The target is the UspA domain-containing protein from Frondihabitans sp. PAMC 28766.

Target sequence: MTYHTAPSRPDATATPVGAIVVGYDTSASSLAAVRRGISLATDLHRDLRVVLAWTMPVSFSGFPFTSWSPQEDAQQMLAHLAGMLFPQGAPAFFSAVSVEGEAARVLINESKGAEMLLVGSRGHGGFAGLLLGSVSSACAEHAMCPVLIMRASVDEPQGVAHPLLVEAAR

Starting minibinder sequence: GEYVELRMSLRWFRRLVRRAKRLRNARGERWNDEEAVAEVMRVYAGVDYDGEPYRVDKRKRVTLAVEIP

Folding the sequences together gives this model.
Amino acid sequence: MTYHTAPSRPDATATPVGAIVVGYDTSASSLAAVRRGISLATDLHRDLRVVLAWTMPVSFSGFPFTSWSPQEDAQQMLAHLAGMLFPQGAPAFFSAVSVEGEAARVLINESKGAEMLLVGSRGHGGFAGLLLGSVSSACAEHAMCPVLIMRASVDEPQGVAHPLLVEAAR
Amino acid sequence: GEYVELRMSLRWFRRLVRRAKRLRNARGERWNDEEAVAEVMRVYAGVDYDGEPYRVDKRKRVTLAVEIP
Repeated sequence: MTYHTAPSRPDATATPVGAIVVGYDTSASSLAAVRRGISLATDLHRDLRVVLAWTMPVSFSGFPFTSWSPQEDAQQMLAHLAGMLFPQGAPAFFSAVSVEGEAARVLINESKGAEMLLVGSRGHGGFAGLLLGSVSSACAEHAMCPVLIMRASVDEPQGVAHPLLVEAAR
Repeated sequence: GEYVELRMSLRWFRRLVRRAKRLRNARGERWNDEEAVAEVMRVYAGVDYDGEPYRVDKRKRVTLAVEIP
């Protein structure tokens, strides 16, 4: 049983001021963001809050549901993540929560009061050919704290004026 | 290598730079803006930053980017 996604506990919902928040969607770049967040939280002596956003799928012509639940799936994904990261039990600074809502909106809201928000460069819904997915782009533009974007080096020209200046437009 | 991008509003950036300067002044050191920016990158991105200047776009957002080896 995943023991820790009980938001009704006052301690679990009282996010310490200046926590490091990480967006997680099971993608490789989001896992890299989680691993970086653990390192930073340890070095900075901050709590780490991993956030997985989920939504109820809207219909296939209004099909009735069986026993399947996106919320339970999200909880299982977080339990799997925690077990993989901390086989002997998660440290006190680590918490992982699932939150209903569109991912960018959820993460931007979670950034309020946070010391930093970490996201991967692409999620499962990123546009083909773009270096940032829609969630990471929205967070970079709208988050209420500094945002660290984890990017994979896949095929980057050396010395090129990369998109680190693209949104800046000079 | 991997890329790490640190992005924030200009207001946040100024806040972090002031905090870095304040912490060093309390230790008897006086830092200029470039030294304070390097400290912000070291603390928040975990990298030694002594390279390209930061960028500010039309929407008053600051970007600092480094490639991790």

Every structure described here, and every gain, loss or lack of effect, is computed rather than measured.

## Step 1: positions 54 and 55

The binder changes are Y54->P, in a loop, and R55->T, in the second strand; neither old residue steadily touches the target. The result is a predicted gain and becomes the running best. Neither new residue makes steady contact either, but the binder shifts, bringing L6, L16 and A45 against target M116, P146 and L148, respectively, while its Y44 leaves target E115. The benefit may be indirect, perhaps from proline stiffening the loop.

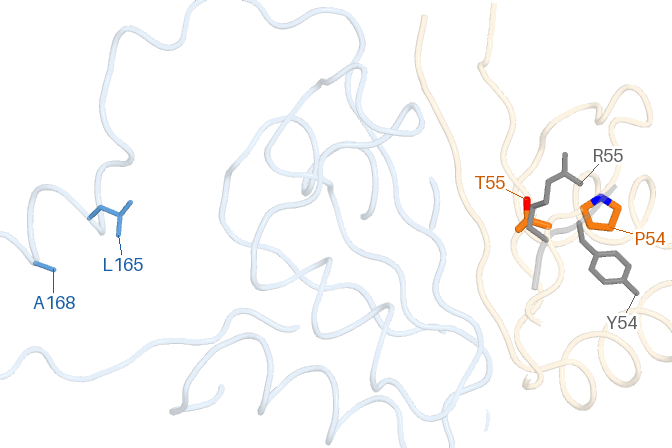
Y54->P and R55->T near target L165 and A168, with old side chains gray, new ones orange and target residues blue. Dashes in these pictures mark polar contacts in a single prediction; the description keeps to bonds found in a majority of the models.

## Step 2: positions 3, 7 and 45

Y3->F and R7->Y in the first strand accompany A45->R in the second helix. Y3 and R7 pair through their backbones with target R151 and V147, while A45 packs against target L148 and hydrogen-bonds to target R36. The variant is far less likely to bind, by the model. It has no reliable pose, so crowding by the long arginine at 45 is only a guess.

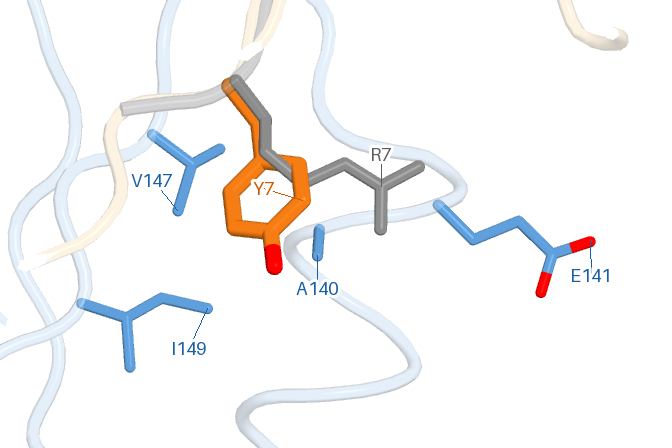
R7->Y with target A140, E141, V147 and I149.

## Step 3: positions 2, 5 and 47

The changes are E2->M, E5->S and V47->T. E2 grazes target M150, R151 and S153, E5 pairs with and rests on target I149, and loop residue V47 brushes target R36. The modelled interaction gets weaker. M2 reaches target M150, but T47 makes no steady contact and S5 keeps only the backbone bond. Binder L16 and A45 also lose their contacts, so reduced packing may be responsible.

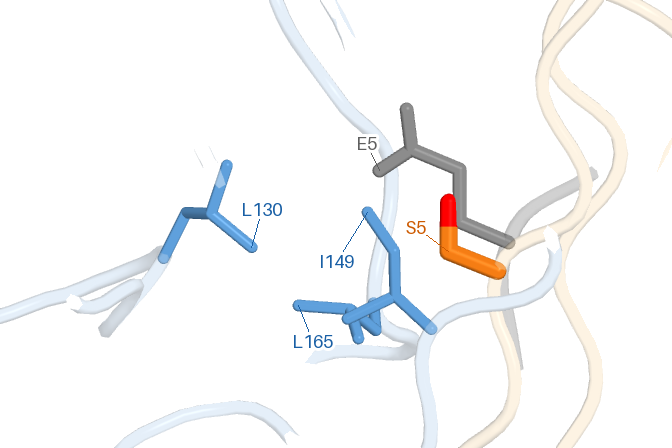
E5->S with target L130, I149 and L165.

## Step 4: positions 2, 5 and 6

E2->K, E5->F and L6->Y all fall in the first strand, where E2 lightly meets the target, E5 lies on target I149 and L6 on target M116 and L148. A large predicted loss follows. The model cannot place this binder with confidence; adjacent aromatic rings may be too bulky for the strand pairing.

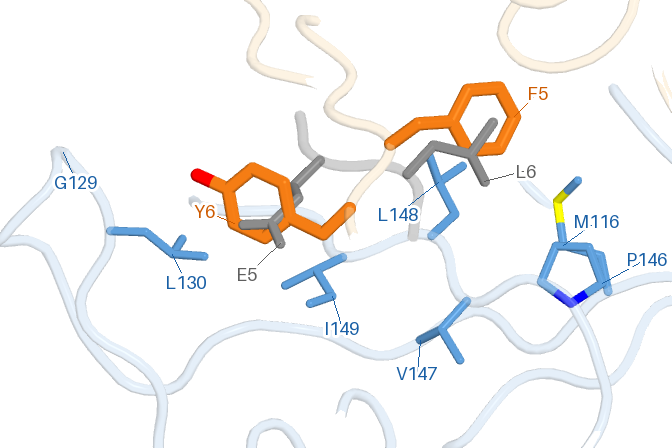
E5->F and L6->Y, laid onto the earlier pose, with target M116, P146, V147, L148 and I149.

## Step 5: positions 7 and 45

R7->Q replaces a side chain resting on target A140, and A45->V enlarges one against target L148. The pair is expected to reduce affinity sharply. Both keep their backbone bonds and V45 still meets target L148, but Q7 moves to target I149, which binder E5 leaves. Binder G46 also loses its bond to target R36, hinting that branched valine disturbs this end of the helix.

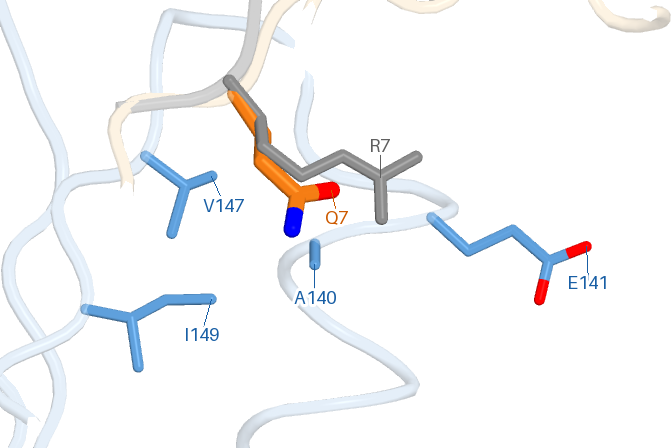
R7->Q with target A140, E141, V147 and I149.

## Step 6: positions 12 and 67

W12->Q alters a first-helix residue covering target C145 and P146, and E67->R a third-strand residue with no steady contact. These changes are expected to help, and both enter the running best. Q12 covers the same residues, suggesting that a large ring is unnecessary, and R67 just reaches target V154. Binder E5 and L6 lose some packing, so the contacts do not explain the gain.

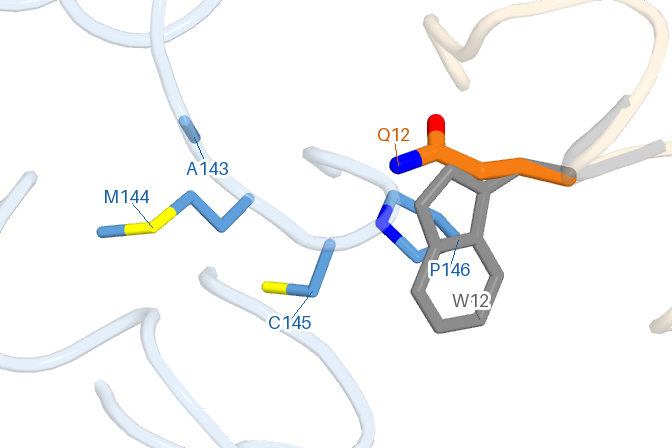
W12->Q, with the old binder laid onto the new pose, beside target A143, M144, C145 and P146.

## Step 7: positions 3 and 16

Y3->W enlarges the ring against target R151, while L16->I reshapes a first-helix side chain on target P146. The modelled interaction becomes much weaker. W3 retains tyrosine's contacts, but I16 only skims the target proline as the pose shifts. Isoleucine branches nearer the backbone and may reach this spot less well, though tryptophan could share the blame.

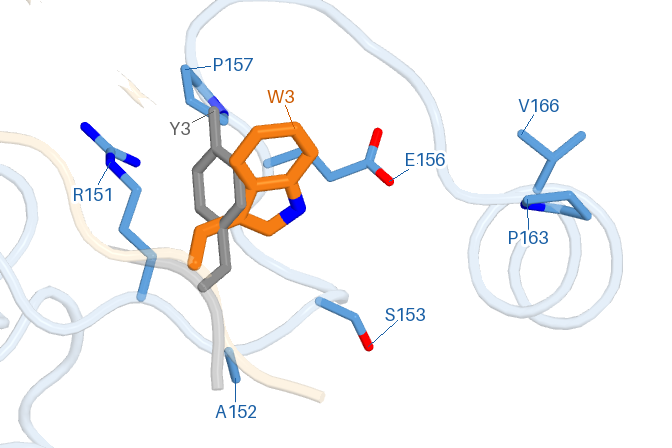
Y3->W with target R151, A152, S153 and nearby residues.

## Step 8: positions 12 and 13

Q12->R and F13->L are neighbours in the first helix; Q12 lies on target C145 and P146, and F13 has no steady partner. Together they are expected to hurt badly. R12 bonds to the backbone of target M144 but leaves C145, and L13 gains no contact. Binder L16 loses target P146 and binder R19 its salt bridge to target E115, suggesting a displaced helix.

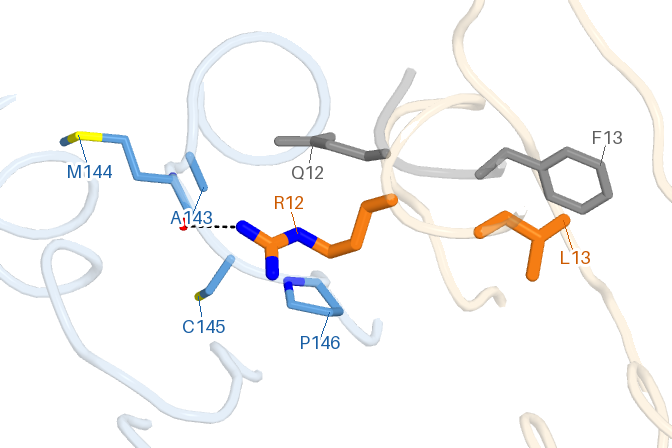
Q12->R and F13->L with target A143, M144, C145 and P146.

## Step 9: positions 43 and 45

In the second helix, V43->Y replaces a residue brushing target L40 and L44, and A45->G removes the methyl group against target L148. The predicted loss is large. Y43 packs against target L44, while G45 keeps only its backbone bond to target R36. Tyrosine's bulk may move the binder, or flexible glycine may loosen the helix.

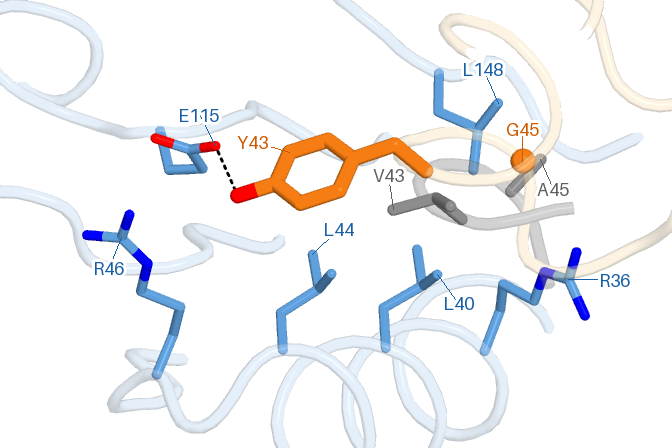
V43->Y and A45->G with target R36, L40, L44 and L148.

## Step 10: positions 44 and 67

Y44->R replaces the binder's ring against target L44 and M116, and R67->N shortens a side chain grazing target V154. By the model, binding becomes much less likely. R44 forms a salt bridge with target E115 and keeps M116 but leaves L44, while N67 has no steady contact. Binder L16 and R19 lose contacts too. The new charge pair seems a poor substitute for hydrophobic packing.

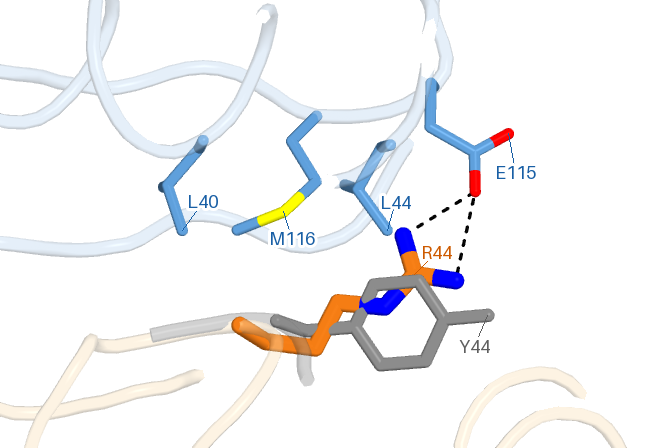
Y44->R with target L40, L44, E115 and M116.

## Step 11: positions 12 and 68

Q12->M, over target C145 and P146, comes with I68->Y, in a loop barely reaching target R36. Affinity is expected to fall steeply. Y68 packs against and hydrogen-bonds to target R36, but M12 keeps only P146, and binder E5, L16 and Y44 each lose an interaction. The new tyrosine contact may come at the cost of the wider fit.

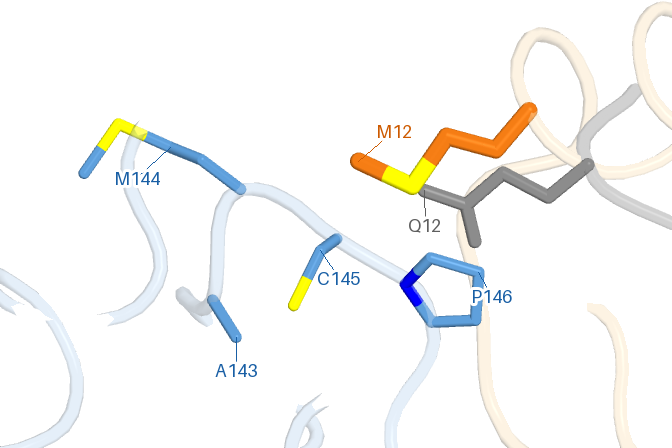
Q12->M with target A143, M144, C145 and P146.

## Step 12: positions 1, 43 and 66

The changes are G1->P, V43->I and V66->Q. G1 bonds through its backbone to target S153, V43 brushes target L40 and L44, and V66 has no steady contact. The modelled interaction gets stronger, and the running best takes all three. P1 only grazes target A152 and S153, I43 adds a light touch on target R36, and Q66 stays uninvolved. Binder A45 leaves target L148. Isoleucine may fill its space better, but the contacts give no clear explanation.

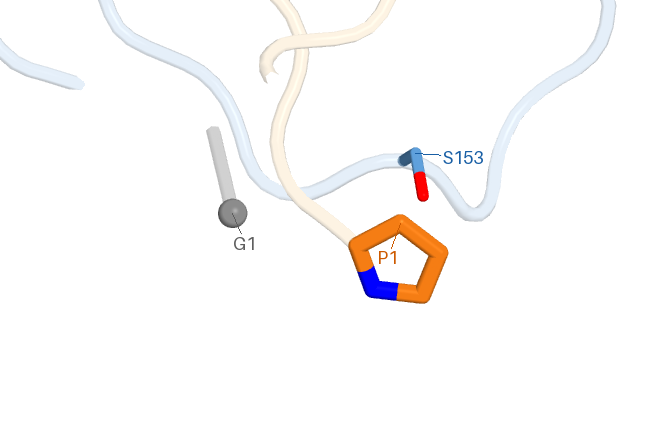
G1->P beside target S153, with the old binder laid onto the new pose.

## Step 13: positions 19 and 56

R19->E reverses a charge that pairs with target E115 but sits near target R46. V56->Y alters a strand residue paired with target V160 and resting on target H162. Predicted affinity is about the same, and the running best stands. Neither new residue makes steady contact, and binder R59 loses target E141. Binder R15 takes over the salt bridge to target E115, which may compensate.

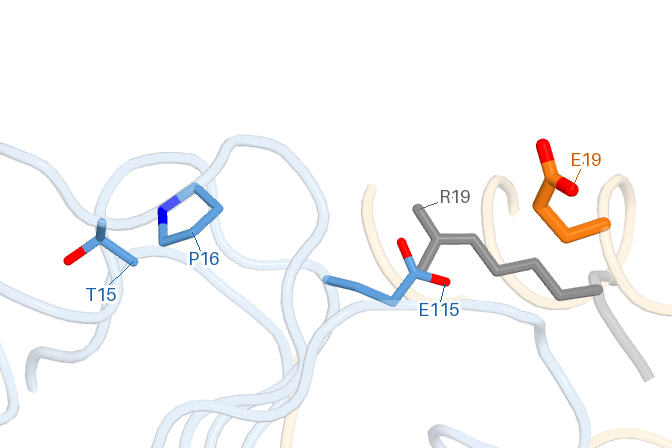
R19->E with target T15, P16 and E115.

## Step 14: positions 5 and 16

E5->A removes packing and a salt bridge with target R151, and L16->E puts a charge where leucine meets target P146. This is expected to hurt greatly. A5 keeps only its backbone bond to target I149, E16 has no steady contact, and binder Q12, R19 and Y44 lose contacts. A carboxylate probably suits the nonpolar proline poorly, and alanine may be too short.

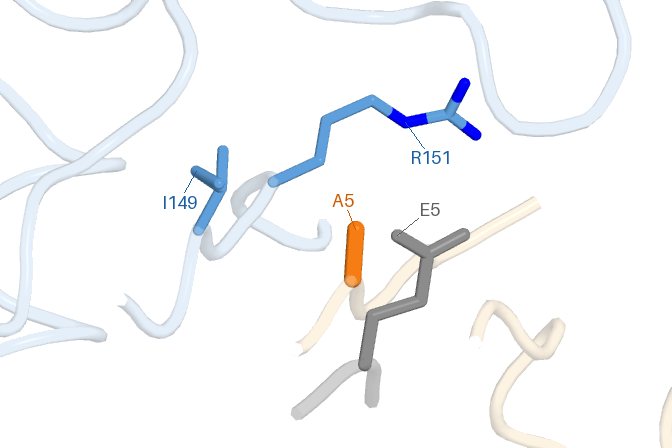
E5->A with target I149 and R151.

## Step 15: positions 5 and 54

E5->I replaces the same partner of target R151, and P54->Y restores tyrosine where proline now touches target L164. The modelled interaction hardly changes, so neither is kept. Y54 makes no steady contact, but I5 packs against target I149 and binder R7 gains a salt bridge with target E141. The charge at position 5 thus appears dispensable when other contacts replace it.

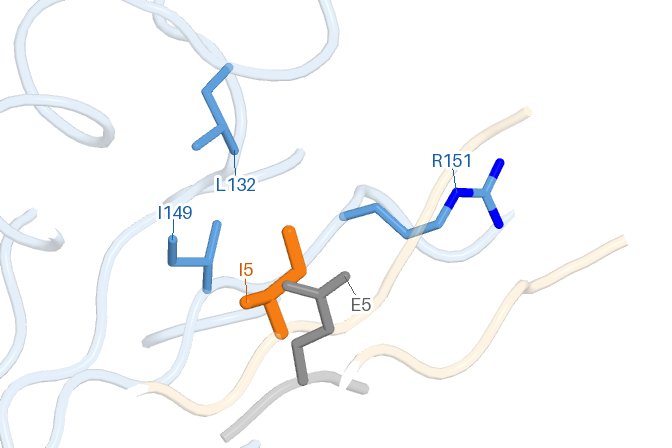
E5->I with target L132, I149 and R151.

## Step 16: positions 1 and 27

P1->S and R27->A affect loop residues, the first grazing target A152 and S153, the second without steady contact. The variant is about as likely to bind, by the model, and is not carried forward. S1 forms a backbone bond with target S153 and A27 brushes target R170, while binder R7 leaves target A140. These small exchanges may cancel out.

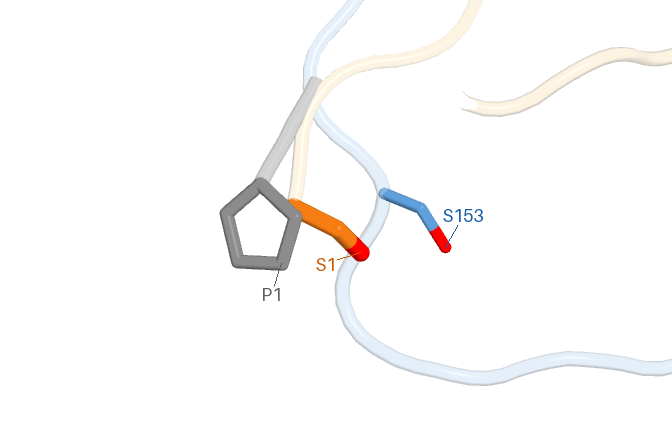
P1->S beside target S153.

## Step 17: positions 6 and 33

L6->Q makes polar a side chain lying on target M116 and L148. D33->F replaces a second-helix residue that touches target L164 and bonds to its backbone. The outcome is a large predicted loss. Q6 keeps only target L148, and F33 trades the hydrogen bond for packing on target A161, L165 and V166. Either an amide in a hydrophobic patch or the missing bond could be the cause.

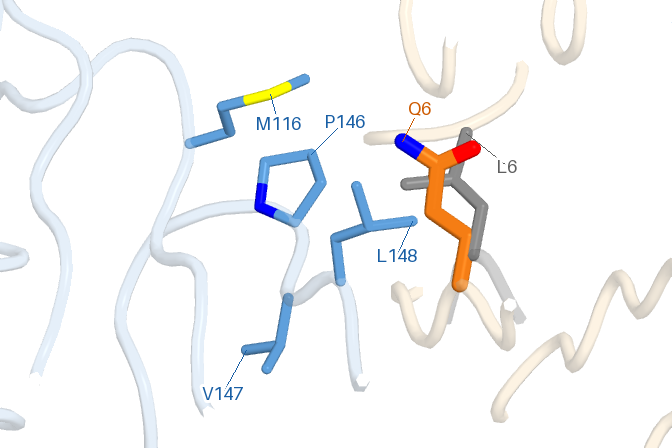
L6->Q with target M116, P146, V147 and L148.

## What the predictions favor

The best design comes from step 12 and is far more likely to bind than the start, by the model. It carries G1->P, W12->Q, V43->I, Y54->P, R55->T, V66->Q and E67->R.

Final sequence: PEYVELRMSLRQFRRLVRRAKRLRNARGERWNDEEAVAEVMRIYAGVDYDGEPPTVDKRKRVTLAQRIP

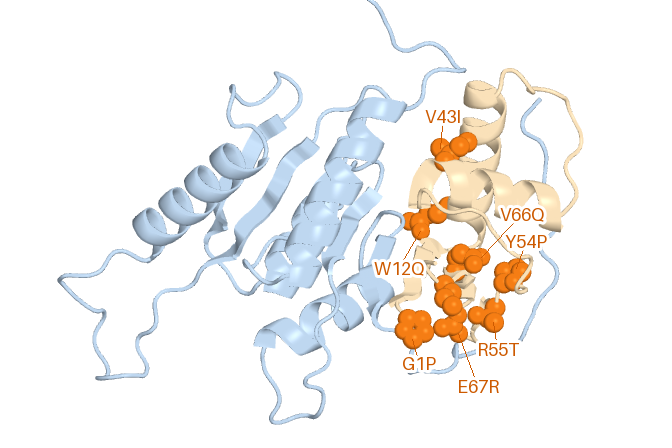
The final complex, with the target pale blue, the binder pale orange and side chains that differ from the start as orange spheres.

Every step combines changes, so individual preferences remain inferences. The predictions favor a binder strand whose positions 3, 5 and 7 pair with target R151, I149 and V147. Tyrosine at 3 and arginine at 7 are best retained, and glutamate or isoleucine suits 5. Nonpolar V4, L6 and M8 cover target M150, L148, M116 and P146.

In the first helix, the predictions favor glutamine at 12, spanning target C145 and P146, and leucine at 16, whose packing on P146 fades in many weaker variants. The second helix appears to want a medium aliphatic residue at 43, tyrosine at 44 against target L44 and M116, and alanine at 45. Binder F13, D33, P54 and V62 gather around target L164, while salt bridges to target E115 and E141 seem more adjustable.

The predictions argue against very short side chains at 5, added aromatic bulk along the first strand, polar replacements at 6 or 16, and new polar contacts gained at the expense of hydrophobic packing.